# Substitution analysis of a minibinder against a bacterial FeS cluster biogenesis protein

The surface covered by the binder comprised an exposed strand edge, an adjoining hydrophobic patch and the end of a helix on the target, a bacterial FeS cluster biogenesis domain-containing protein. The 92-residue minibinder paired its first strand with that edge and set its own helix against the target's. All structures and effects described here were predicted computationally, and none was measured in an experiment.

Target sequence: MDTTTTTPASATSPAPQSTPPVAVRLTEAAVRQVKEVIKAQGFEGYFFSIRVVPAGCSGLGYDLNLVKETKAGDTVWEQDGVKLATDGMSSQYLGGTEIDYVSAITGAGFKFNNPNAKSSCGCGTSFTT

Starting binder sequence: DDYFSKDMKKFLRLIYDMDGNMTAILEFEKDGLKIKLIYEEDKYGSELEIEFYKNGEYLYEEYFPLNYNSIRMDLFLKIGKRKFRRFKKRYQ

Structure prediction before any mutation:
């Protein structure tokens, strides 16, 4: 609920709501994994870039990249000591996404919980808004 | 190792698709030498390719079909460091 202190839903203006905070959230396990990669490989000062890209036959996927510099127009923020970035187009697909890291005997990797993903079928339908 | 921390040009990228298939790319470049590791994993298995460059020119590659064996990220990173160190020793 936003009123006089912060007017995100201005009563007098139908202004489009921009993405004020972070578009995506990392779990504690994901933060720890990113920090370990940064430390182990000397990526100190780099940004953990999260983007949505075409992947597979007709779907979208997640592009995780460590970048030294961000580009103009990127959304930049920080979570628990990890510098984060995404681009403007990706941020609209990533809203509410939680990124976890799982390390099990069957495999290890980042996992994505995206409430905007409406399909999980393999028939060419992929995550949509 | 300070050699990999300081003045090394580094690049790490992970791409996941909706089926959980993954591509990881790791590059190290310093003193005119570059390696590029490309790891791909899908439901049929995994493979690792390592390309070697000197002064911008491709020299050779090593290719490792891993079948159903996966490489953890920490091992992937360690392989990259070891291969670059050996490459430097040979071509420095």
């Amino acid at each position: 609920m936003d009123t006089t202190t912060t007017t995100p839903a201005s009563a007098t203006s139908p202004a489009p709501q921009s993405t004020p905070p972070v578009a995506v959230r990392l779990t504690e396990a994901a933060v720890r994994q990113v920090k370990e990669v940064i430390k182990a490989q000397g990526f100190e000062g780099y940004f953990f870039s999260i983007r949505v890209v075409p992947a597979g036959c007709s779907g979208l996927g997640y592009d995780l990249n460590l970048v030294k510099e961000t580009k103009a127009g990127d959304t930049v923020w920080e979570q628990d000591g990890v510098k984060l970035a995404t681009d403007g187009m990706s941020s609209q697909y990533l809203g509410g996404t939680e990124i976890d890291y799982v390390s099990a005997i069957t495999g290890a990797g980042f996992k994505f919980n995206n409430p905007n993903a409406k399909s999980s079928c393999g028939c060419g339908t992929s995550f949509t808004t | 190792d300070d050699y990999f921390s300081k003045d090394m040009k580094k690049f790490l990228r992970l791409i996941y698709d909706m089926d959980g298939n993954m591509t990881a790319i790791l590059e190290f470049e310093k003193d005119g030498l570059k390696i590029k590791l490309i790891y791909e994993e899908d439901k049929y298995g995994s493979e690792l390719e390592i390309e070697f460059y000197k002064n911008g020119e491709y020299l050779y590659e090593e290719y490792f079909p891993l079948n159903y064996n996966s490489i953890r990220m920490d091992l992937f990173l360690k392989i990259g460091k070891r291969k670059f160190r050996r490459f430097k020793k040979r071509y420095q």

Each mutant carried one substitution in the binder and was compared with the baseline, the best design up to that point.

## 1. S70P

Proline replaced binder S70, a loop residue with no consistent target contact. The predicted effect was neutral, and the starting design remained the baseline. Proline only grazed target T106, apparently adding little.

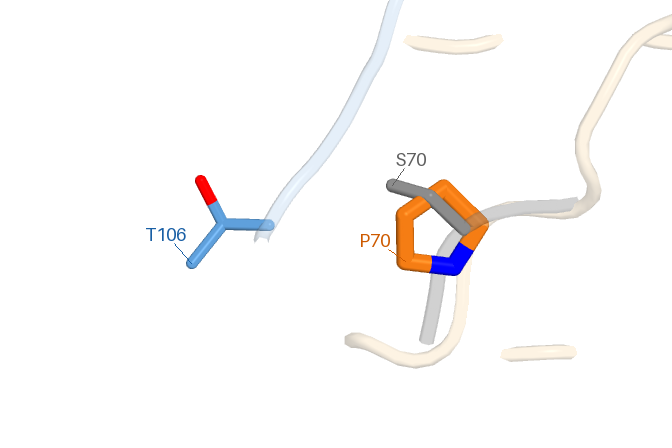
S70P is shown with target T106, with the old side chain in gray, the new one in orange and target residues in blue. These views use one predicted model apiece and draw its polar contacts as dashes; the text follows the consensus of the predictions, so the two can differ.

## 2. L14P

Binder L14, in the first strand, was changed to proline. The leucine had formed a backbone hydrogen bond with target L64 and rested against target F110. The predicted effect was strongly negative. No binding arrangement could be modelled with confidence, probably because proline lacks an amide hydrogen and distorts strand pairing.

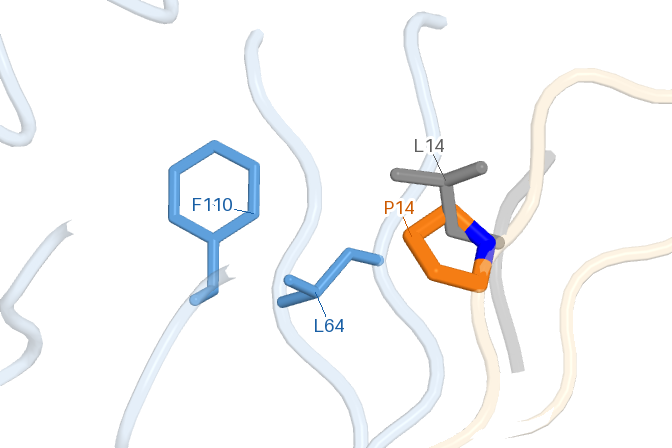
L14P is shown with target L64 and F110.

## 3. L14S

The same leucine, paired with target L64 and touching F110, was next replaced by serine. This had a negative predicted effect. The backbone bond survived, but the F110 contact was lost, suggesting that nonpolar bulk mattered here. New contacts from binder K10 to target Q41 and binder I15 to target D63 did not compensate.

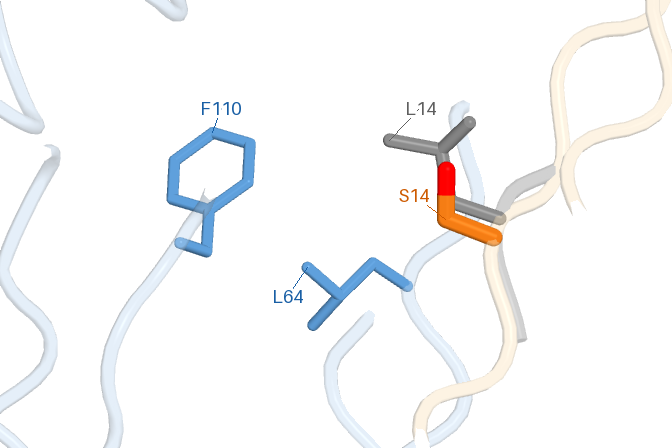
L14S is drawn beside target L64 and F110.

## 4. F11N

Asparagine was substituted for binder F11, a first-strand residue that only brushed target F43 and N65. The predicted effect was positive, and F11N became the baseline. Asparagine kept those marginal contacts and added an equally faint one with target L66, so the contacts did not explain the gain.

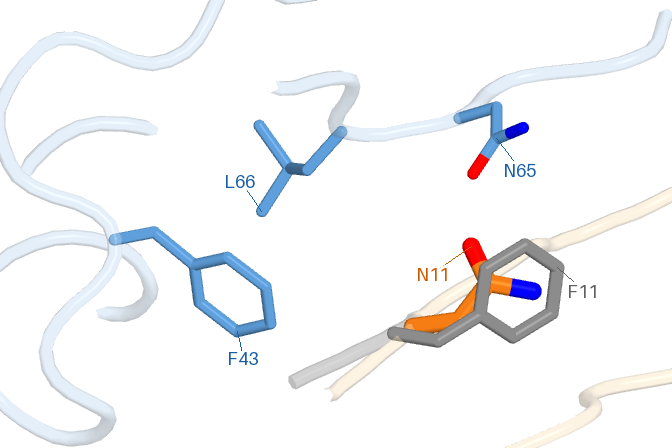
F11N is shown with target F43, N65 and L66.

## 5. I71F

Binder I71, a loop residue without a stable target contact, became phenylalanine. A neutral effect was predicted, and the substitution was not retained. The ring scarcely reached target A108 and probably buried little additional surface.

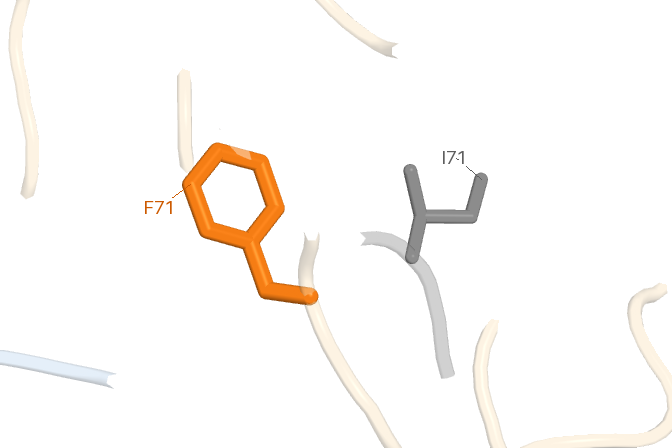
I71F is shown with no target residue near enough to be drawn.

## 6. L14K

Lysine was placed at binder position 14, where leucine paired with target L64 and lay against F110. The predicted effect was large and negative, and the complex could not be modelled reliably. Lysine can form normal backbone bonds, so the likely cost was placing a charge against a hydrophobic patch.

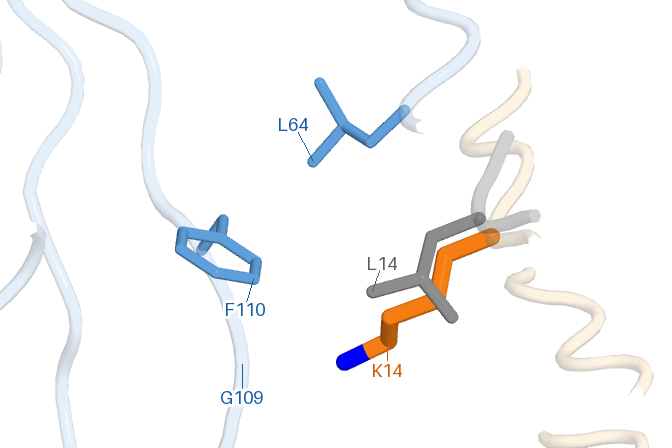
L14K is shown with target L64, G109 and F110.

## 7. R72Y

Tyrosine replaced binder R72, a loop residue hydrogen-bonded to target S103. The predicted effect was neutral, leaving the baseline unchanged. Tyrosine instead leaned on target A108, apparently trading a polar contact for a nonpolar one of similar value.

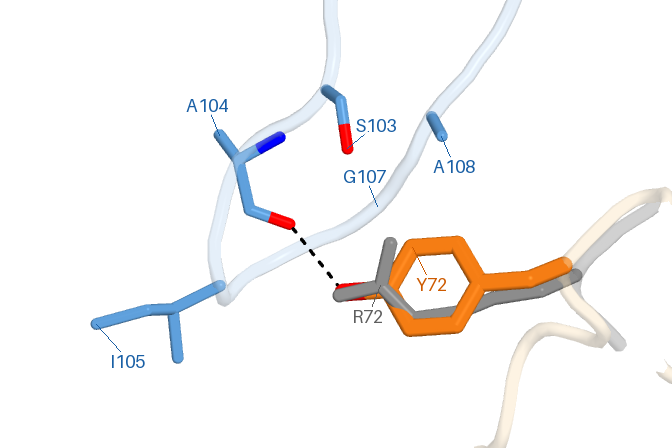
R72Y is shown with target S103, A104, I105, G107 and A108.

## 8. R13N

Binder R13, in the first strand, was changed to asparagine. The arginine had lain against target D63 and N65 and formed a salt bridge with D63, although it was also near the positively charged target R51. The predicted effect was negative. Asparagine hydrogen-bonded to D63 and still touched N65, but lost both the salt bridge and the packing against D63. These losses seemingly outweighed any relief of charge repulsion.

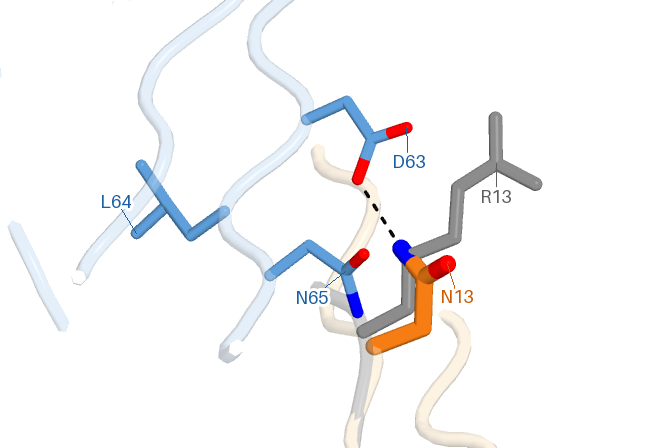
R13N is shown with target D63, L64 and N65.

## 9. L14S

Serine again replaced binder L14, the partner of target L64 and F110, now in the F11N background. Here too the predicted effect was negative, with the backbone bond preserved and the F110 contact lost. Binder S70 and M73 gained contacts with target A108 and V37, respectively, and binder K81 moved its hydrogen bond from target A40 to Q41. These shifts apparently could not make up for uncovering F110.

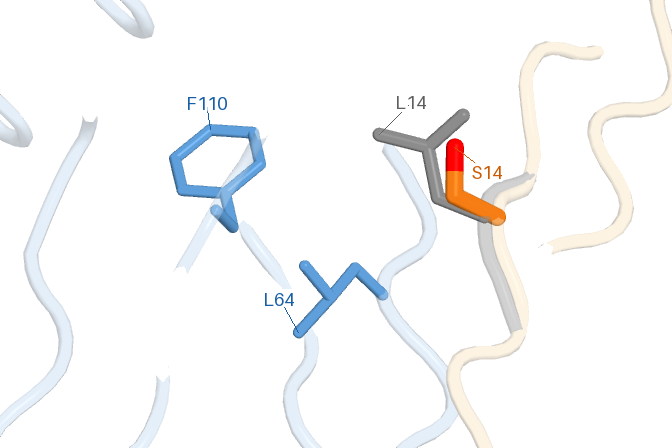
L14S is shown next to target L64 and F110.

## 10. L77A

In the binder helix, L77, which rested against target Q41, was shortened to alanine. A negative effect was predicted. Alanine made no consistent target contact, and a new hydrogen bond from the backbone of binder M73 to target Q41 did not offset this. A methyl group was probably too short to bridge the helices.

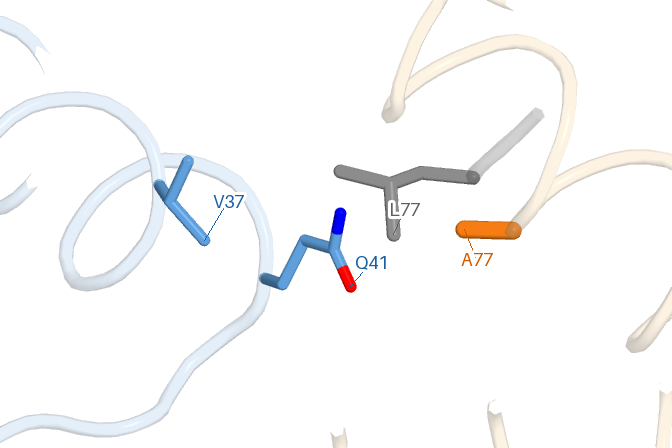
L77A is shown with target V37 and Q41.

## 11. L77F

Phenylalanine was then substituted for the same leucine beside target Q41. The predicted effect was positive, making F11N/L77F the baseline. The ring contacted target V37, Q41 and F43, which, together with the alanine result, suggested that this site rewarded hydrophobic bulk.

Elsewhere, binder N69 came against target T106, binder S70 hydrogen-bonded to the backbone of target A108, and binder M73 met target V37. Binder L12 lost its contact with target F43, and binder K81 its bond to the backbone of target A40. Part of the gain may therefore have come from a wider adjustment of the interface.

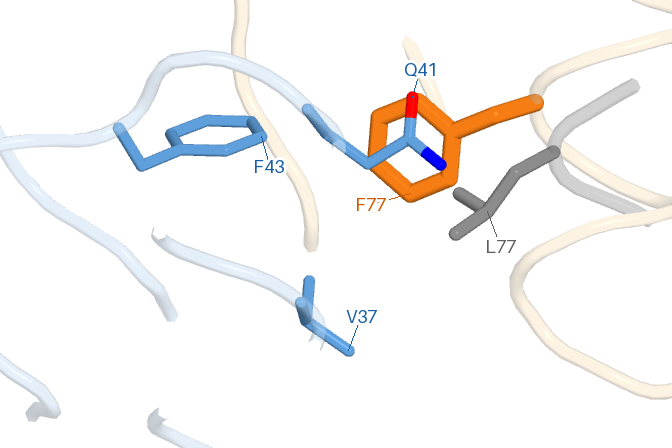
L77F is shown with target V37, Q41 and F43.

## 12. D19I

Binder D19, a loop residue in faint contact with target G56, became isoleucine. The predicted effect was neutral, so the baseline stood. Isoleucine merely skimmed target G124 and T125, consistent with a peripheral position. New hydrogen bonds from binder N11 and the L12 backbone to target N65 brought no evident benefit.

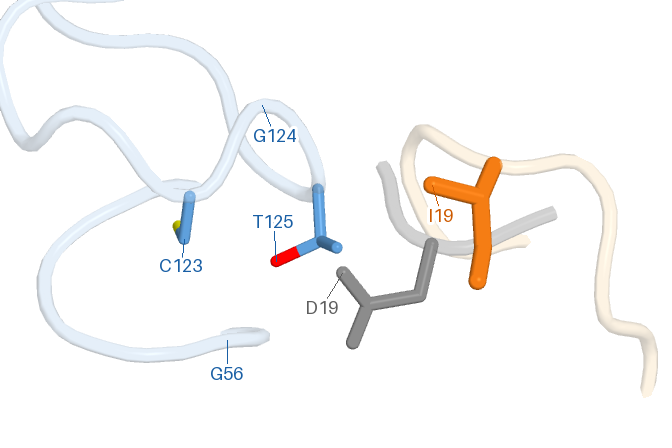
D19I is shown with target G56, C123, G124 and T125.

## 13. Y16F

Phenylalanine replaced binder Y16 in the first strand. The tyrosine had paired with the backbone of target Y62, nestled among target L64, F110 and F112, and hydrogen-bonded to the F110 backbone. Removing its hydroxyl had a neutral predicted effect, and tyrosine was kept. Only the bond to F110 disappeared, implying that the ring and backbone supplied most of this residue's contribution.

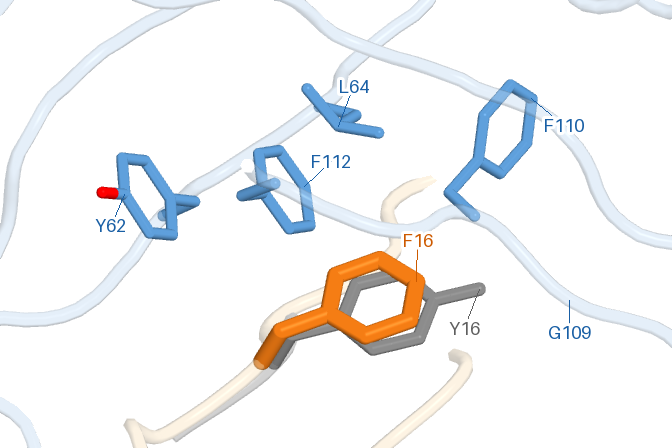
Y16F is shown with target Y62, L64, G109, F110 and F112.

## 14. R13Q

Glutamine was substituted for binder R13, which formed a salt bridge with target D63 and lay against D63 and N65. The predicted effect was neutral, and arginine stayed. Glutamine hydrogen-bonded to D63 and preserved the packing against both residues. Binder N11 and L12 gained hydrogen bonds to target N65, binder Y16 reached target T125, and binder M18 lost its packing against target L60.

A positive charge thus appeared dispensable. Glutamine's greater reach may explain why it fared better than asparagine, although the two were tested on different baselines.

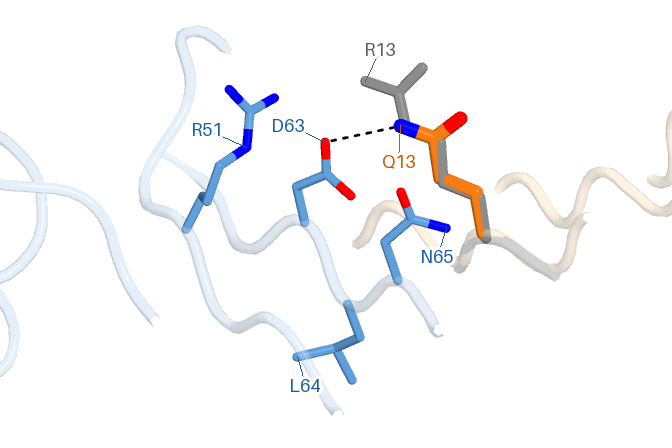
R13Q is shown with target R51, D63, L64 and N65.

## 15. D19A

Binder D19, at the fringe of the site near target G56, was reduced to alanine. The predicted effect was again neutral, and the baseline was kept. Alanine had no stable target contact, and binder N69 no longer rested on target T106. As with isoleucine, the result suggested that little depended on this side chain.

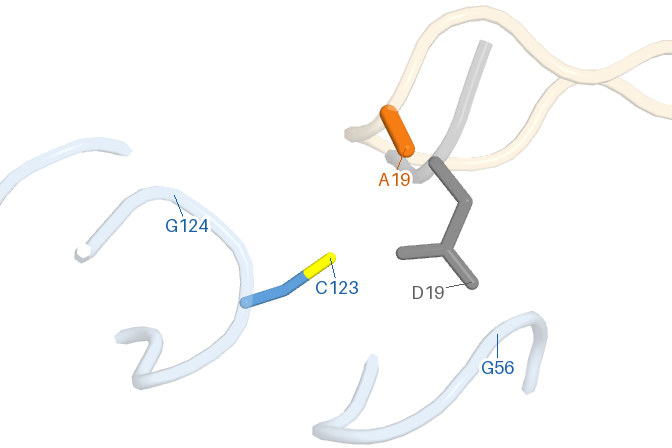
D19A is shown with target G56, C123 and G124.

## 16. I15K

Lysine replaced binder I15, a first-strand residue that lightly touched target Y62 and D63. With a neutral predicted effect, it was not adopted. Lysine remained just as marginal and formed no salt bridge with D63, which may explain why its charge did not help. Binder N11, L12 and R13 gained hydrogen bonds to target N65 without apparent advantage.

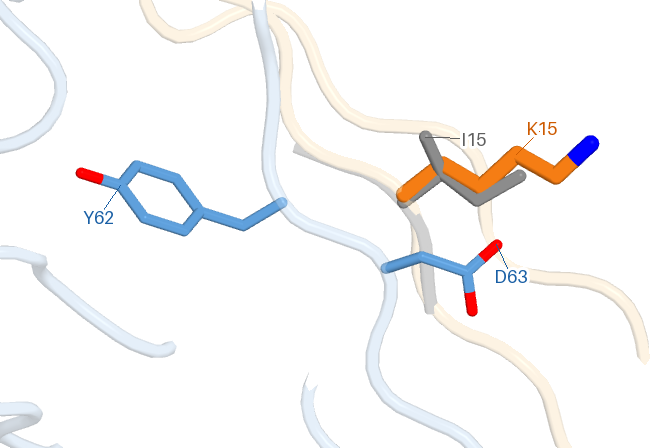
I15K is shown with target Y62 and D63.

## 17. M18N

Binder M18, a loop residue resting on target L60, was changed to asparagine. A neutral effect was predicted, and methionine was retained. Asparagine hardly reached L60, suggesting that this hydrophobic contact contributed little.

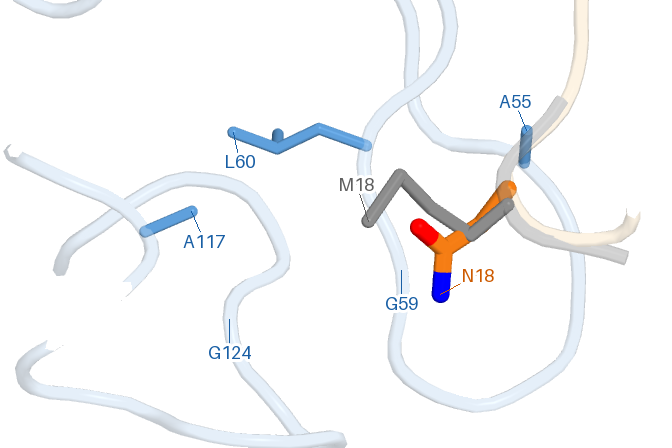
M18N is shown with target A55, G59, L60, A117 and G124.

## 18. S70Y

Tyrosine replaced binder S70, which in this baseline hydrogen-bonded to the backbone of target A108. The predicted effect was neutral, and serine stayed. The ring lay along target T106, G107 and A108, and this packing may have balanced the lost bond.

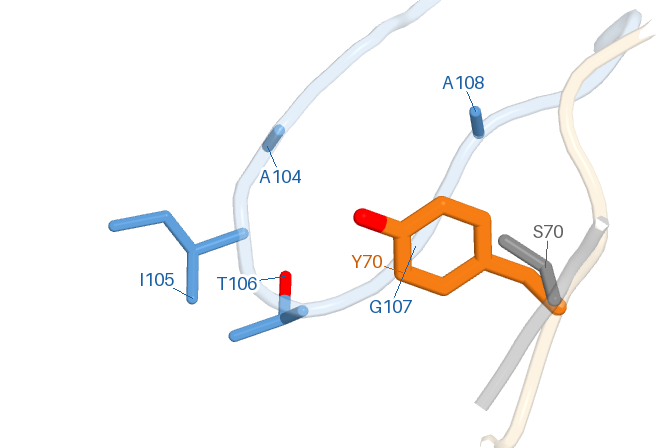
S70Y is shown with target A104, I105, T106, G107 and A108.

## 19. K81N

Binder K81, a helix residue hydrogen-bonded to target Q41, became asparagine. The substitution had a negative predicted effect and was not retained. Asparagine only grazed Q41, while binder N69, S70 and M73 lost contacts with target T106, A108 and V37, respectively. The long lysine side chain may have helped to seat both the helix and the preceding loop.

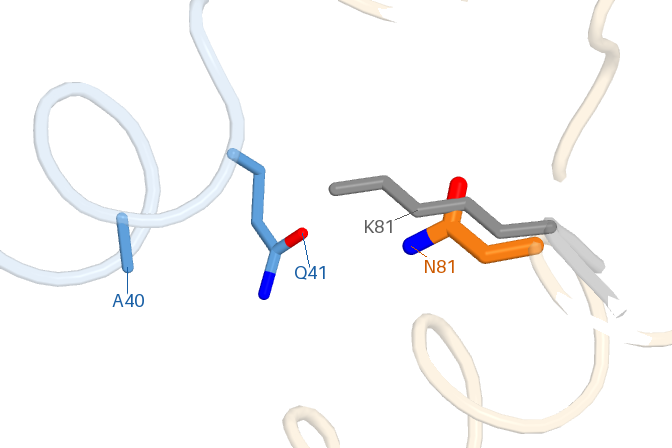
K81N is shown with target A40 and Q41.

## The best design and the preferences of the target

The best design was F11N/L77F. Relative to the starting design, its predicted effect was strongly positive, and its interface was modelled with confidence.

Best binder sequence: DDYFSKDMKKNLRLIYDMDGNMTAILEFEKDGLKIKLIYEEDKYGSELEIEFYKNGEYLYEEYFPLNYNSIRMDLFFKIGKRKFRRFKKRYQ

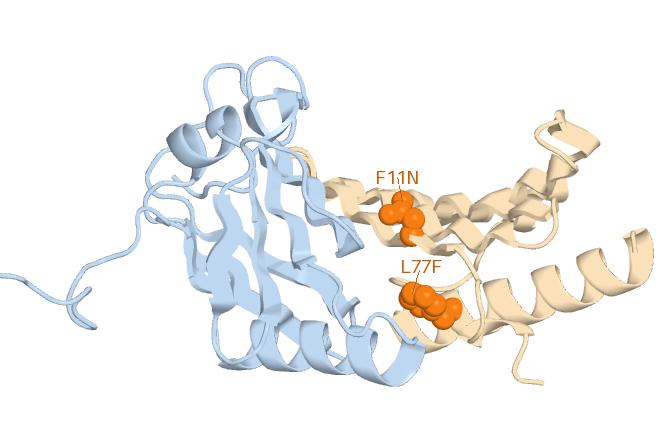
The whole complex is shown with the target in pale blue, the binder in pale orange and the side chains introduced by F11N/L77F as orange spheres.

The predictions favored a binder strand whose backbone at positions 12, 14 and 16 paired with target L66, L64 and Y62. Leucine at 14 and an aromatic ring at 16, either tyrosine or phenylalanine, covered the hydrophobic patch around target F110. Position 13 suited a long polar side chain, arginine or glutamine, that could lie along target D63 and N65. Asparagine was preferred to phenylalanine at 11, for no clear structural reason.

On the binder helix, the predictions favored a large hydrophobic residue at 77, with phenylalanine spanning target V37, Q41 and F43, and a long hydrogen-bond donor, lysine, at 81 to reach Q41. Binder positions 15, 18, 19 and 70 to 72 tolerated the substitutions tried but gained nothing from them. The changes to avoid were, above all, proline or lysine at 14, followed by serine there and the shortened side chains of R13N, L77A and K81N.